The target is the tRNA threonylcarbamoyladenosine biosynthesis protein TsaE from Verrucomicrobiota.

Target sequence: MDSIISASPEETERFGRRLGEKVRLQSVFALYGDLGAGKSTLACGIARGIGVREPVTSPTFTLVHEYRSGRLPLIHVDLYRLEGPREAEALHLEELWSEPAVLVIEWPEKMEDLLPPQTERWELLLLSEKERMIRPKGGPISRSGEAIL

Starting minibinder sequence: DEAWELRPERREARILIFFIEKLRKRMGGDGAEFVRRLKERVKKHRNDPDVLRRLVEYIERVAEYLDRLQ

Modelled complex:
């Protein structure tokens, strides 16, 4: 299991940087966790690992922000403002999976069944005021034995 | 018209139009005309990122106002 306990935003960002240094075109990250669990910090870390130089901020009503300053294009998706999968379908957001880019998706439960099969799922769990657990979520390595086919 | 909506640079306008349409449900009687005018502005300026960014900011303020009314 590749889980860590992060004691600070800097540690969360550093872990994201390690993930971002390994990504390839069409890598997809789905980031789960409650508001304030550090999803945007982890997304920023992934972007830094790719070499994105500008500040990475969550999108607003556009849902999607592209960054092209690193070694690969990065698409940061924040689905917070969607109500659920019906709206994701109406917007044809699954078209993003065809982009020659790395995708980082916050609030992926808003389109869970539409995520592409290569999606790496990570969850951030609040352990204390400063500590988060960052670990793989679900998929073929679920501890409960569930499989995603 | 549909070809312009498939381009990456126009995806933002498509998403913005979607959220503008959702405002109709929150605004009551005068909402239809307001929504129509905003959608026309987005379509008119679909290739102008600076104008679209300002429209995003405006829509955010409208949504915040509506949130306070509930």
């Amino acid at each position: 299991m590749d889980s860590i306990i992060s004691a600070s935003p800097e540690e969360t960002e550093r872990f994201g940087r390690r993930l971002g240094e390994k990504v390839r075109l069409q890598s997809v990250f789905a980031l789960y966790g409650d508001l304030g669990a550090g999803k945007s910090t982890l997304a920023c870390g992934i972007a830094r690992g790719i070499g994105v130089r500008e500040p990475v901020t969550s999108p607003t009503f556009t849902l999607v922000h592209e960054y092209r300053s690193g070694r690969l294009p990065l698409i940061h998706v924040d689905l917070y403002r969607l109500e659920g999968p019906r709206e994701a379908e109406a917007l044809h957001l699954e078209e993003l999976w065809s982009e020659p880019a790395v995708l980082v998706i916050e609030w992926p439960e808003k389109m869970e069944d539409l995520l592409p099969p290569q999606t790496e799922r990570w969850e951030l769990l609040l352990l204390s005021e400063k500590e988060r657990m960052i670990r793989p979520k679900g998929g073929p390595i679920s501890r409960s034995g569930e499989a995603i086919l | 018209d549909e070809a312009w909506e498939l381009r990456p640079e126009r995806r933002e306008a498509r998403i913005l139009i979607f959220f503008i349409e959702k405002l109709r449900k929150r605004m009551g009687g005068d909402g239809a005309e307001f929504v129509r005018r905003l959608k026309e502005r987005v379509k008119k300026h679909r290739n102008d990122p600076d104008v679209l960014r300002r429209l995003v900011e405006y829509i955010e303020r409208v949504a915040e106002y509506l949130d306070r009314l509930q």

All structures and binding outcomes described here were predicted by computation, and none was measured in an assay.

The first mutant put valine in place of the binder's Phe18 and Ile59, aspartate in place of Glu60 and arginine in place of Ala63. The starting design had no reliable pose from which to read contacts. The mutant scored below it and also lacked a pose, leaving the decrease unexplained and the start as the incumbent.

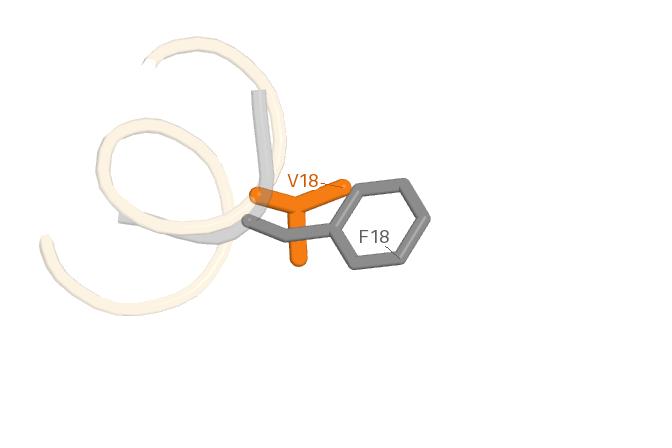
Valine in place of binder Phe18, with the old binder laid onto the new pose and no target residue near enough to draw; close-ups show old side chains gray, new ones orange and target residues blue. Throughout, dashed lines are the polar contacts of just the one model drawn; the text counts only contacts that most of the models share.

Next came alanine in place of the binder's Pro8, Arg46 and Val56. Predicted affinity increased, and this mutant became the incumbent. A credible pose emerged, with Ala8 grazing the target's Glu66 and Ala56 its Thr60, Phe61 and Thr62. Removing a proline may have steadied the first helix, though no mutation was tested alone.

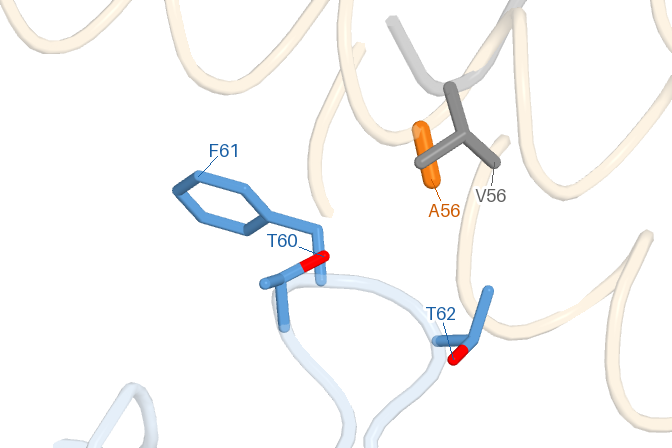
Alanine in place of binder Val56, with target Thr60, Phe61 and Thr62.

Aspartate was tried in place of the binder's Phe18, which packed against target Glu87 and Leu91, with arginine in place of Glu64, which brushed target Arg81. The mutant scored far below the incumbent. No dependable pose remained, plausibly because a carboxylate suits neither a leucine surface nor a neighboring glutamate.

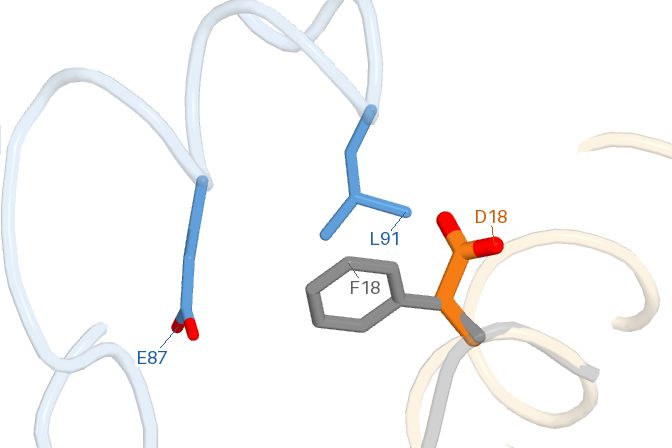
Aspartate in place of binder Phe18, laid onto the earlier design's pose, with target Glu87 and Leu91.

Histidine went in place of the binder's Asp1, which lightly touched target Arg68. Predicted affinity rose, making this the incumbent. His1 held no steady contact, and although binder Glu12 now packed on target Thr62, the contacts offered no clear explanation.

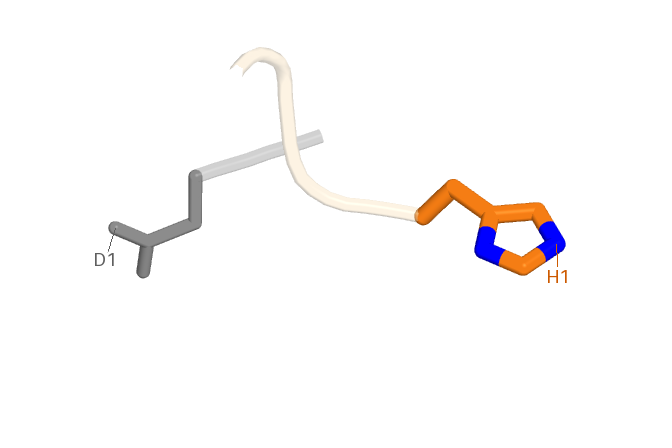
Histidine in place of binder Asp1, with the old binder laid onto the new pose and no target residue in drawing range.

The binder's Arg14 hydrogen-bonded to the backbone of target Leu91 and packed on His92, while binder Ala63 rested on target Phe61. With histidine in place of Arg14 and glutamine in place of Ala63, predicted affinity decreased. Gln63 kept its contact and binder Glu12 gained a hydrogen bond to target His65, but His14 only grazed Leu91, probably being too short to reach its backbone.

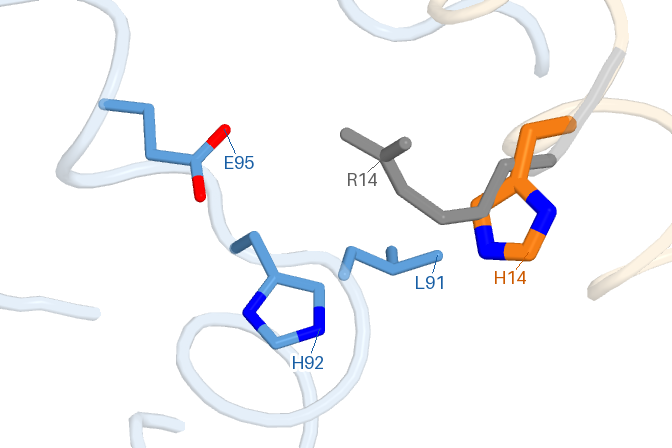
Histidine in place of binder Arg14, with target Leu91, His92 and Glu95.

Another mutant had phenylalanine in place of the binder's Trp4, threonine in place of Glu12, asparagine in place of Phe18 and glutamine in place of Glu60. The originals packed, respectively, on the target's Glu66 and Arg68, Thr62, Glu87 and Leu91, and Thr60 and Phe61. It scored far below the incumbent and had no reliable pose. Shrinking two aromatic side chains may have removed too much packing surface.

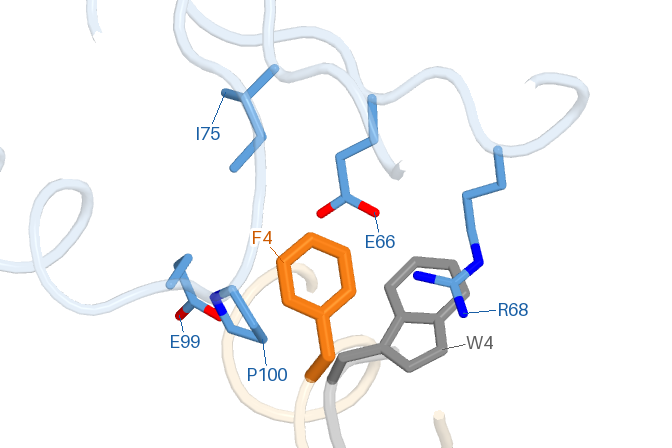
Phenylalanine in place of binder Trp4, with target Glu66, Arg68, Ile75, Glu99 and Pro100.

Methionine in place of the binder's Arg14 was combined with arginine in place of Ala56, aspartate in place of Glu60 and glutamate in place of Asp67. Arg14 bonded to target Leu91, Ala56 grazed target Thr62, Glu60 lay on target Thr60 and Phe61, and Asp67 had no steady partner. Predicted affinity fell sharply, and the pose became uncertain. Methionine cannot supply arginine's hydrogen bond, and Arg56 may have crowded the target loop.

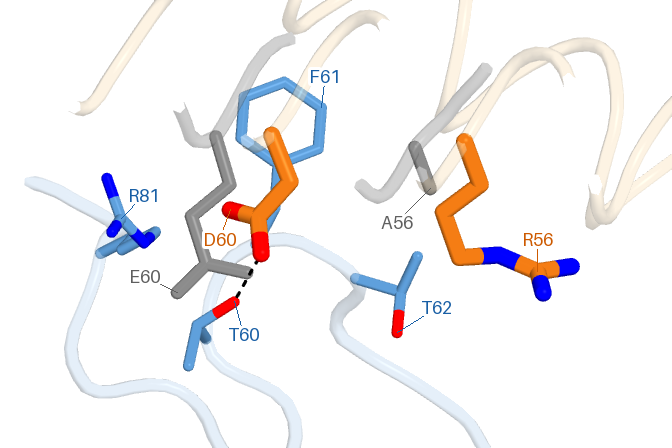
Aspartate in place of binder Glu60 and arginine in place of Ala56, with target Thr60, Phe61, Thr62 and Arg81.

Aspartate returned in place of the binder's contact-free His1, alongside arginine in place of Glu12, which packed on target Thr62. This mutant scored above the incumbent and replaced it. Asp1 again brushed target Arg68, and Arg12 formed a salt bridge with target Glu66. Binder Trp4, Glu5 and Ala8 gained contacts with target Pro100, Arg68 and Glu66, respectively. Since Arg12 was the only difference from the earlier, lower-scoring incumbent with Asp1, the charge reversal beside an acidic residue likely drove the gain.

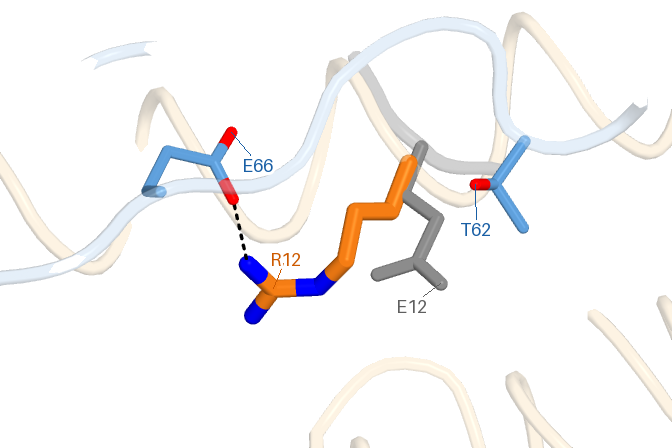
Arginine in place of binder Glu12, with target Thr62 and Glu66.

On the binder's third helix, glutamate went in place of Arg53, which had no steady contact, and aspartate in place of Ala63, then barely reaching target Phe61. Predicted affinity increased, and both were kept. Glu53 hydrogen-bonded to target His65, while Asp63 packed on Phe61 and formed a salt bridge with target Arg81. These pairings apparently outweighed the packing lost between binder Ala8 and Ile15 and target Glu66 and Val64.

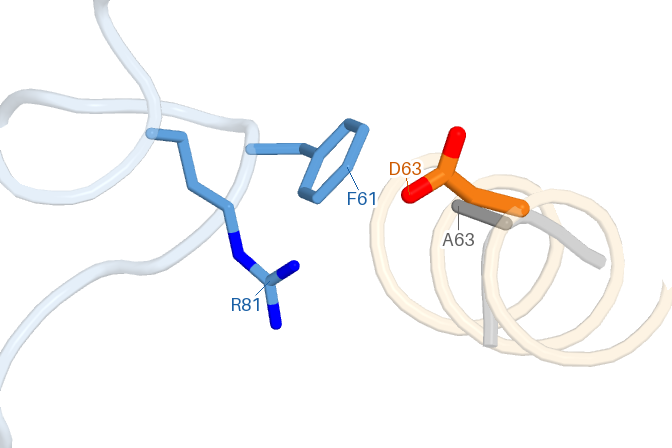
Aspartate in place of binder Ala63, with target Phe61 and Arg81.

The binder's Ile15 packed on target Thr62, Leu63 and Leu91, and its neighbor Leu16 skimmed target Phe61 and Thr62. Methionine in place of Ile15, with isoleucine in place of Leu16, brought a large decrease in predicted affinity. Met15 kept those partners and added target Leu93, while Ile16 lost touch. Other contacts even appeared, so the drop was hard to explain, although side-chain shape may matter here.

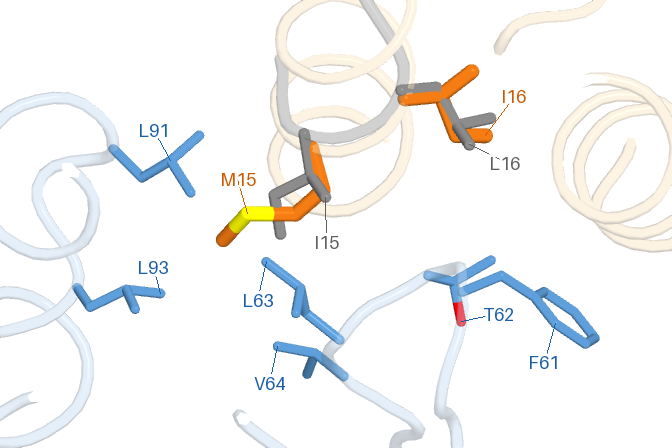
Methionine in place of binder Ile15 and isoleucine in place of Leu16, with target Phe61, Thr62, Leu63, Val64, Leu91 and Leu93.

Glutamine was placed at the binder's Asp1 and Leu16, both in light contact, with serine in place of Arg12 and glycine in place of Arg14. Arg12 paired with target Glu66, and Arg14 engaged target Leu91, His92 and Glu95. The mutant scored far below the incumbent. Gly14 grazed Leu91, the other three touched nothing steadily, and binder Trp4 and Glu5 lost contacts too. Removing two positive charges from an acidic surface was the likely cost.

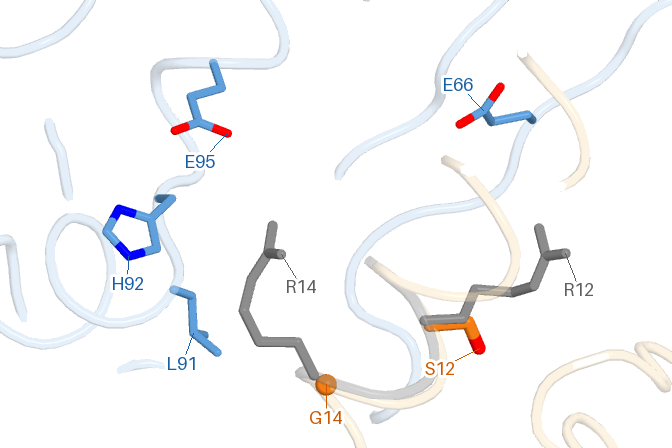
Glycine in place of binder Arg14 and serine in place of Arg12, with target Glu66, Leu91, His92 and Glu95.

Tyrosine went in place of the binder's Ala8, which skimmed target Glu66, and of Ile59, which packed on target Phe61. Serine in place of Glu53, the partner of target His65, accompanied them. Predicted affinity decreased. Tyr59 kept its contact, Ser53 had none, and Tyr8 packed on target Glu66 and Ile75. Binder Arg11, Arg12 and Arg14 each lost a salt bridge, perhaps displaced by the bulk of Tyr8.

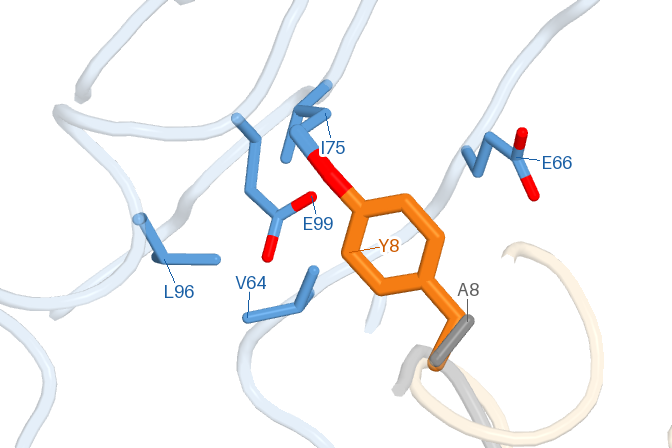
Tyrosine in place of binder Ala8, with target Val64, Glu66, Ile75, Leu96 and Glu99.

The binder's Ile15 and Phe18 both packed on target Leu91. With glutamine in place of the former and methionine in place of the latter, the mutant scored far below the incumbent. It had no trustworthy pose, suggesting that this greasy patch tolerated a polar amide or the loss of a ring poorly.

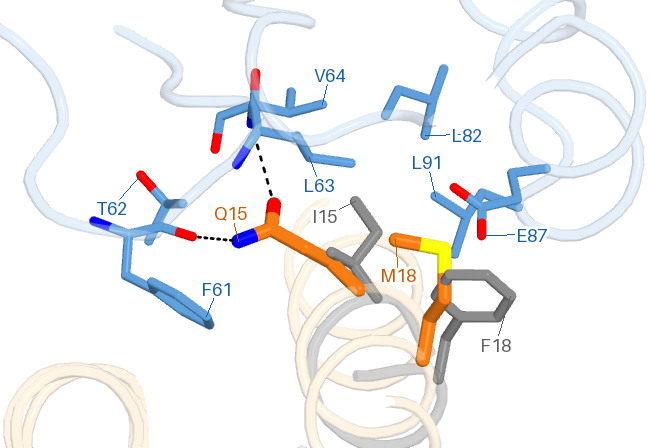
Glutamine in place of binder Ile15 and methionine in place of Phe18, with target Phe61, Leu63, Glu87, Leu91 and neighbors.

Asparagine in place of the binder's Ile15 came with histidine in place of Arg7, glutamate in place of Ala8 and tyrosine in place of Phe19. Ile15 lay on the leucine patch, Arg7 paired with target Glu99, Ala8 skimmed target Glu66, and Phe19 packed on target Phe61, Leu63 and Arg81. Predicted affinity dropped steeply, and no reliable pose survived. Polar groups on the hydrophobic face and an acid beside Glu66 could each have contributed.

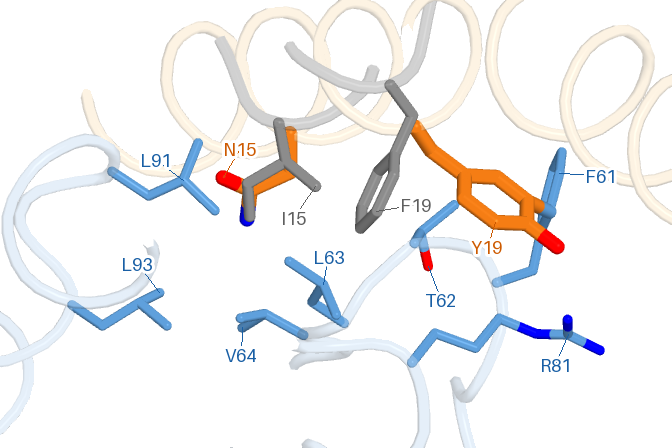
Asparagine in place of binder Ile15 and tyrosine in place of Phe19, with target Phe61, Leu63, Arg81, Leu91 and neighbors.

The following mutant had alanine in place of the binder's Ile20, glutamate in place of Lys25, methionine in place of Leu52 and lysine in place of Tyr65, none of which steadily touched the target. It scored above the incumbent and succeeded it. The new residues also stayed clear, while binder Lys22 gained packing on target Glu87 and Arg14 lost its bridge to target Glu95. The benefit was presumably indirect.

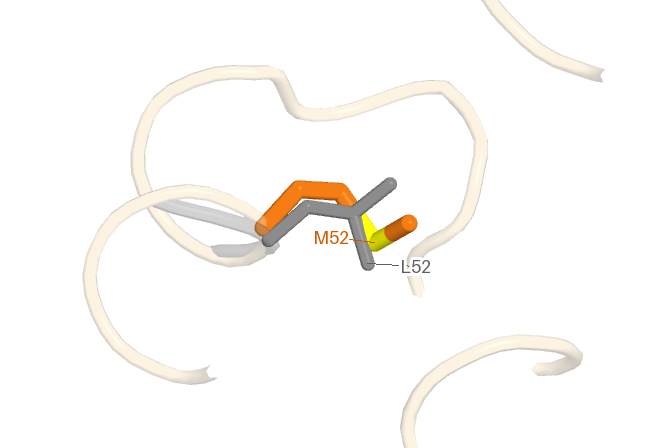
Methionine in place of binder Leu52, with no target residue near enough to draw.

The binder's Arg11 formed salt bridges with target Glu66 and Glu99 and packed on Leu96, while binder Ala56 rested on target Phe61. Tyrosine in place of Arg11 and glycine in place of Ala56 decreased predicted affinity greatly. Tyr11 packed on target Glu95 and Leu96 and hydrogen-bonded to the Glu95 backbone, and Gly56 made only glancing contacts. A neutral ring probably could not replace two charge pairs, and glycine may have loosened its helix.

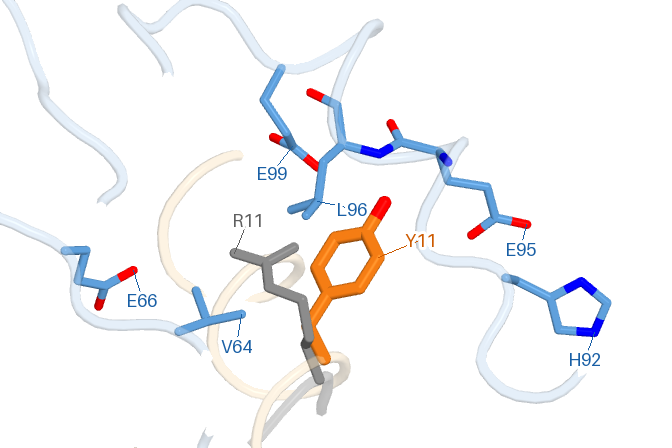
Tyrosine in place of binder Arg11, with target Glu66, Glu95, Leu96, Glu99 and neighbors.

Asparagine was then tried in place of that same Arg11, with leucine in place of binder Arg14, still bonded to the backbone of target Leu91. The mutant scored below the incumbent. Asn11 merely brushed target Leu96 and Leu14 brushed Leu91, and some packing elsewhere disappeared. Both positions appeared to need arginine's reach and polar tip.

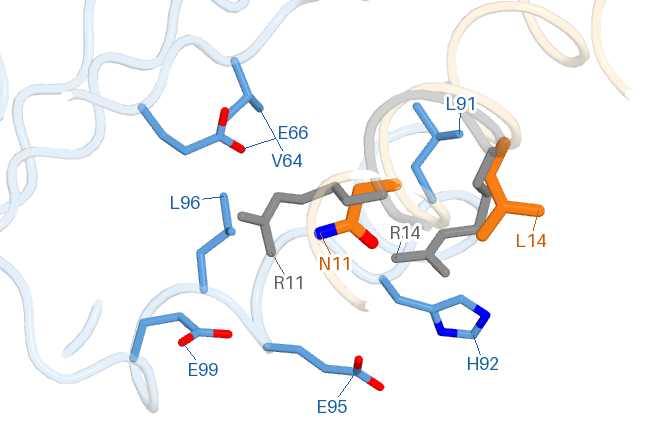
Asparagine in place of binder Arg11 and leucine in place of Arg14, with target Glu66, Leu91, His92, Leu96, Glu99 and neighbors.

Isoleucine went in place of the binder's Leu23, lysine in place of Pro49 and Glu57, and valine in place of Tyr58, all positions without steady target contact. Predicted affinity increased, and the set was carried forward. None of the replacements engaged the target. Binder Leu16 now packed on target Thr62, while Lys22 and Ala56 lost packing, which did little to explain the gain.

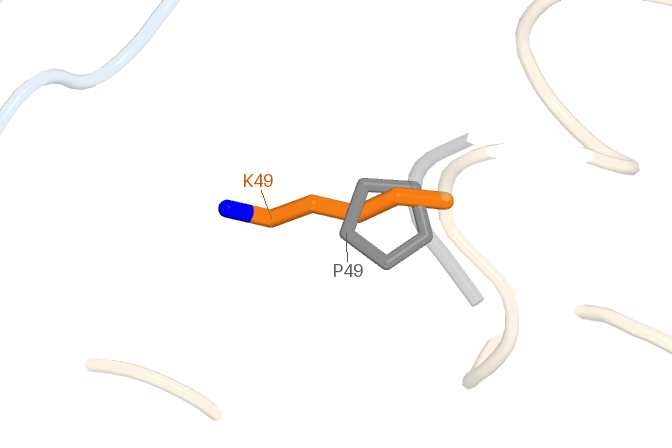
Lysine in place of binder Pro49, with no target residue in drawing range.

Isoleucine in place of the binder's Arg7, the partner of target Glu99, was paired with tyrosine in place of Glu60, which packed on target Phe61. This mutant scored far below the incumbent. Ile7 barely reached Glu99, and Tyr60 packed on Phe61 and target Arg81. Despite gains elsewhere, binder Trp4, Ile15 and Phe19 each lost a contact, so both the missing salt bridge and disturbed packing may have mattered.

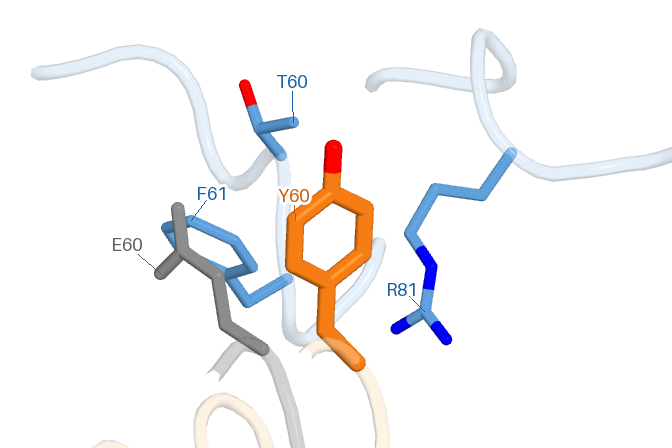
Tyrosine in place of binder Glu60, with target Thr60, Phe61 and Arg81.

The best design overall was therefore the mutant that introduced Ile23, Lys49, Lys57 and Val58, which scored far above the start and had a confidently predicted interface.

Final sequence: DEAWELRAERRRARILIFFAEKIRERMGGDGAEFVRRLKERVKKHANDKDVMERLAKVIERVDEKLDRLQ

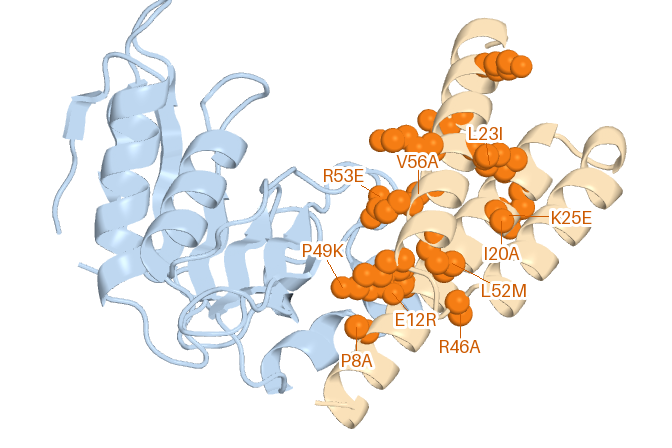
The final complex, with the target pale blue, the binder pale orange and side chains that differ from the start as orange spheres.

The predictions favored a hydrophobic center on the binder's first helix, with Ile15, Phe18 and Phe19 covering the target's Phe61, Leu63 and Leu91, and Leu16 against its Thr62. At one end, the large ring of binder Trp4 lay across target Glu66, Arg68, Pro73, Ile75, Glu99 and Pro100.

Around that center, they favored long, positive side chains. Binder Arg7, Arg11 and Arg12 paired with target Glu66 and Glu99, Lys22 paired with target Glu83 and Glu87, and Arg14 reached the backbone of target Leu91. Binder acids suited particular sites: Glu5 by target Arg68, Glu53 by target His65 and Asp63 by target Arg81, with binder Ile59 and Glu60 packing on target Phe61.

The predictions disfavored polar or reshaped residues at binder positions 15 and 18, removal of the interface arginines, and departures from alanine at 8 and 56. Most of these mutations came in groups, so their individual costs remained uncertain.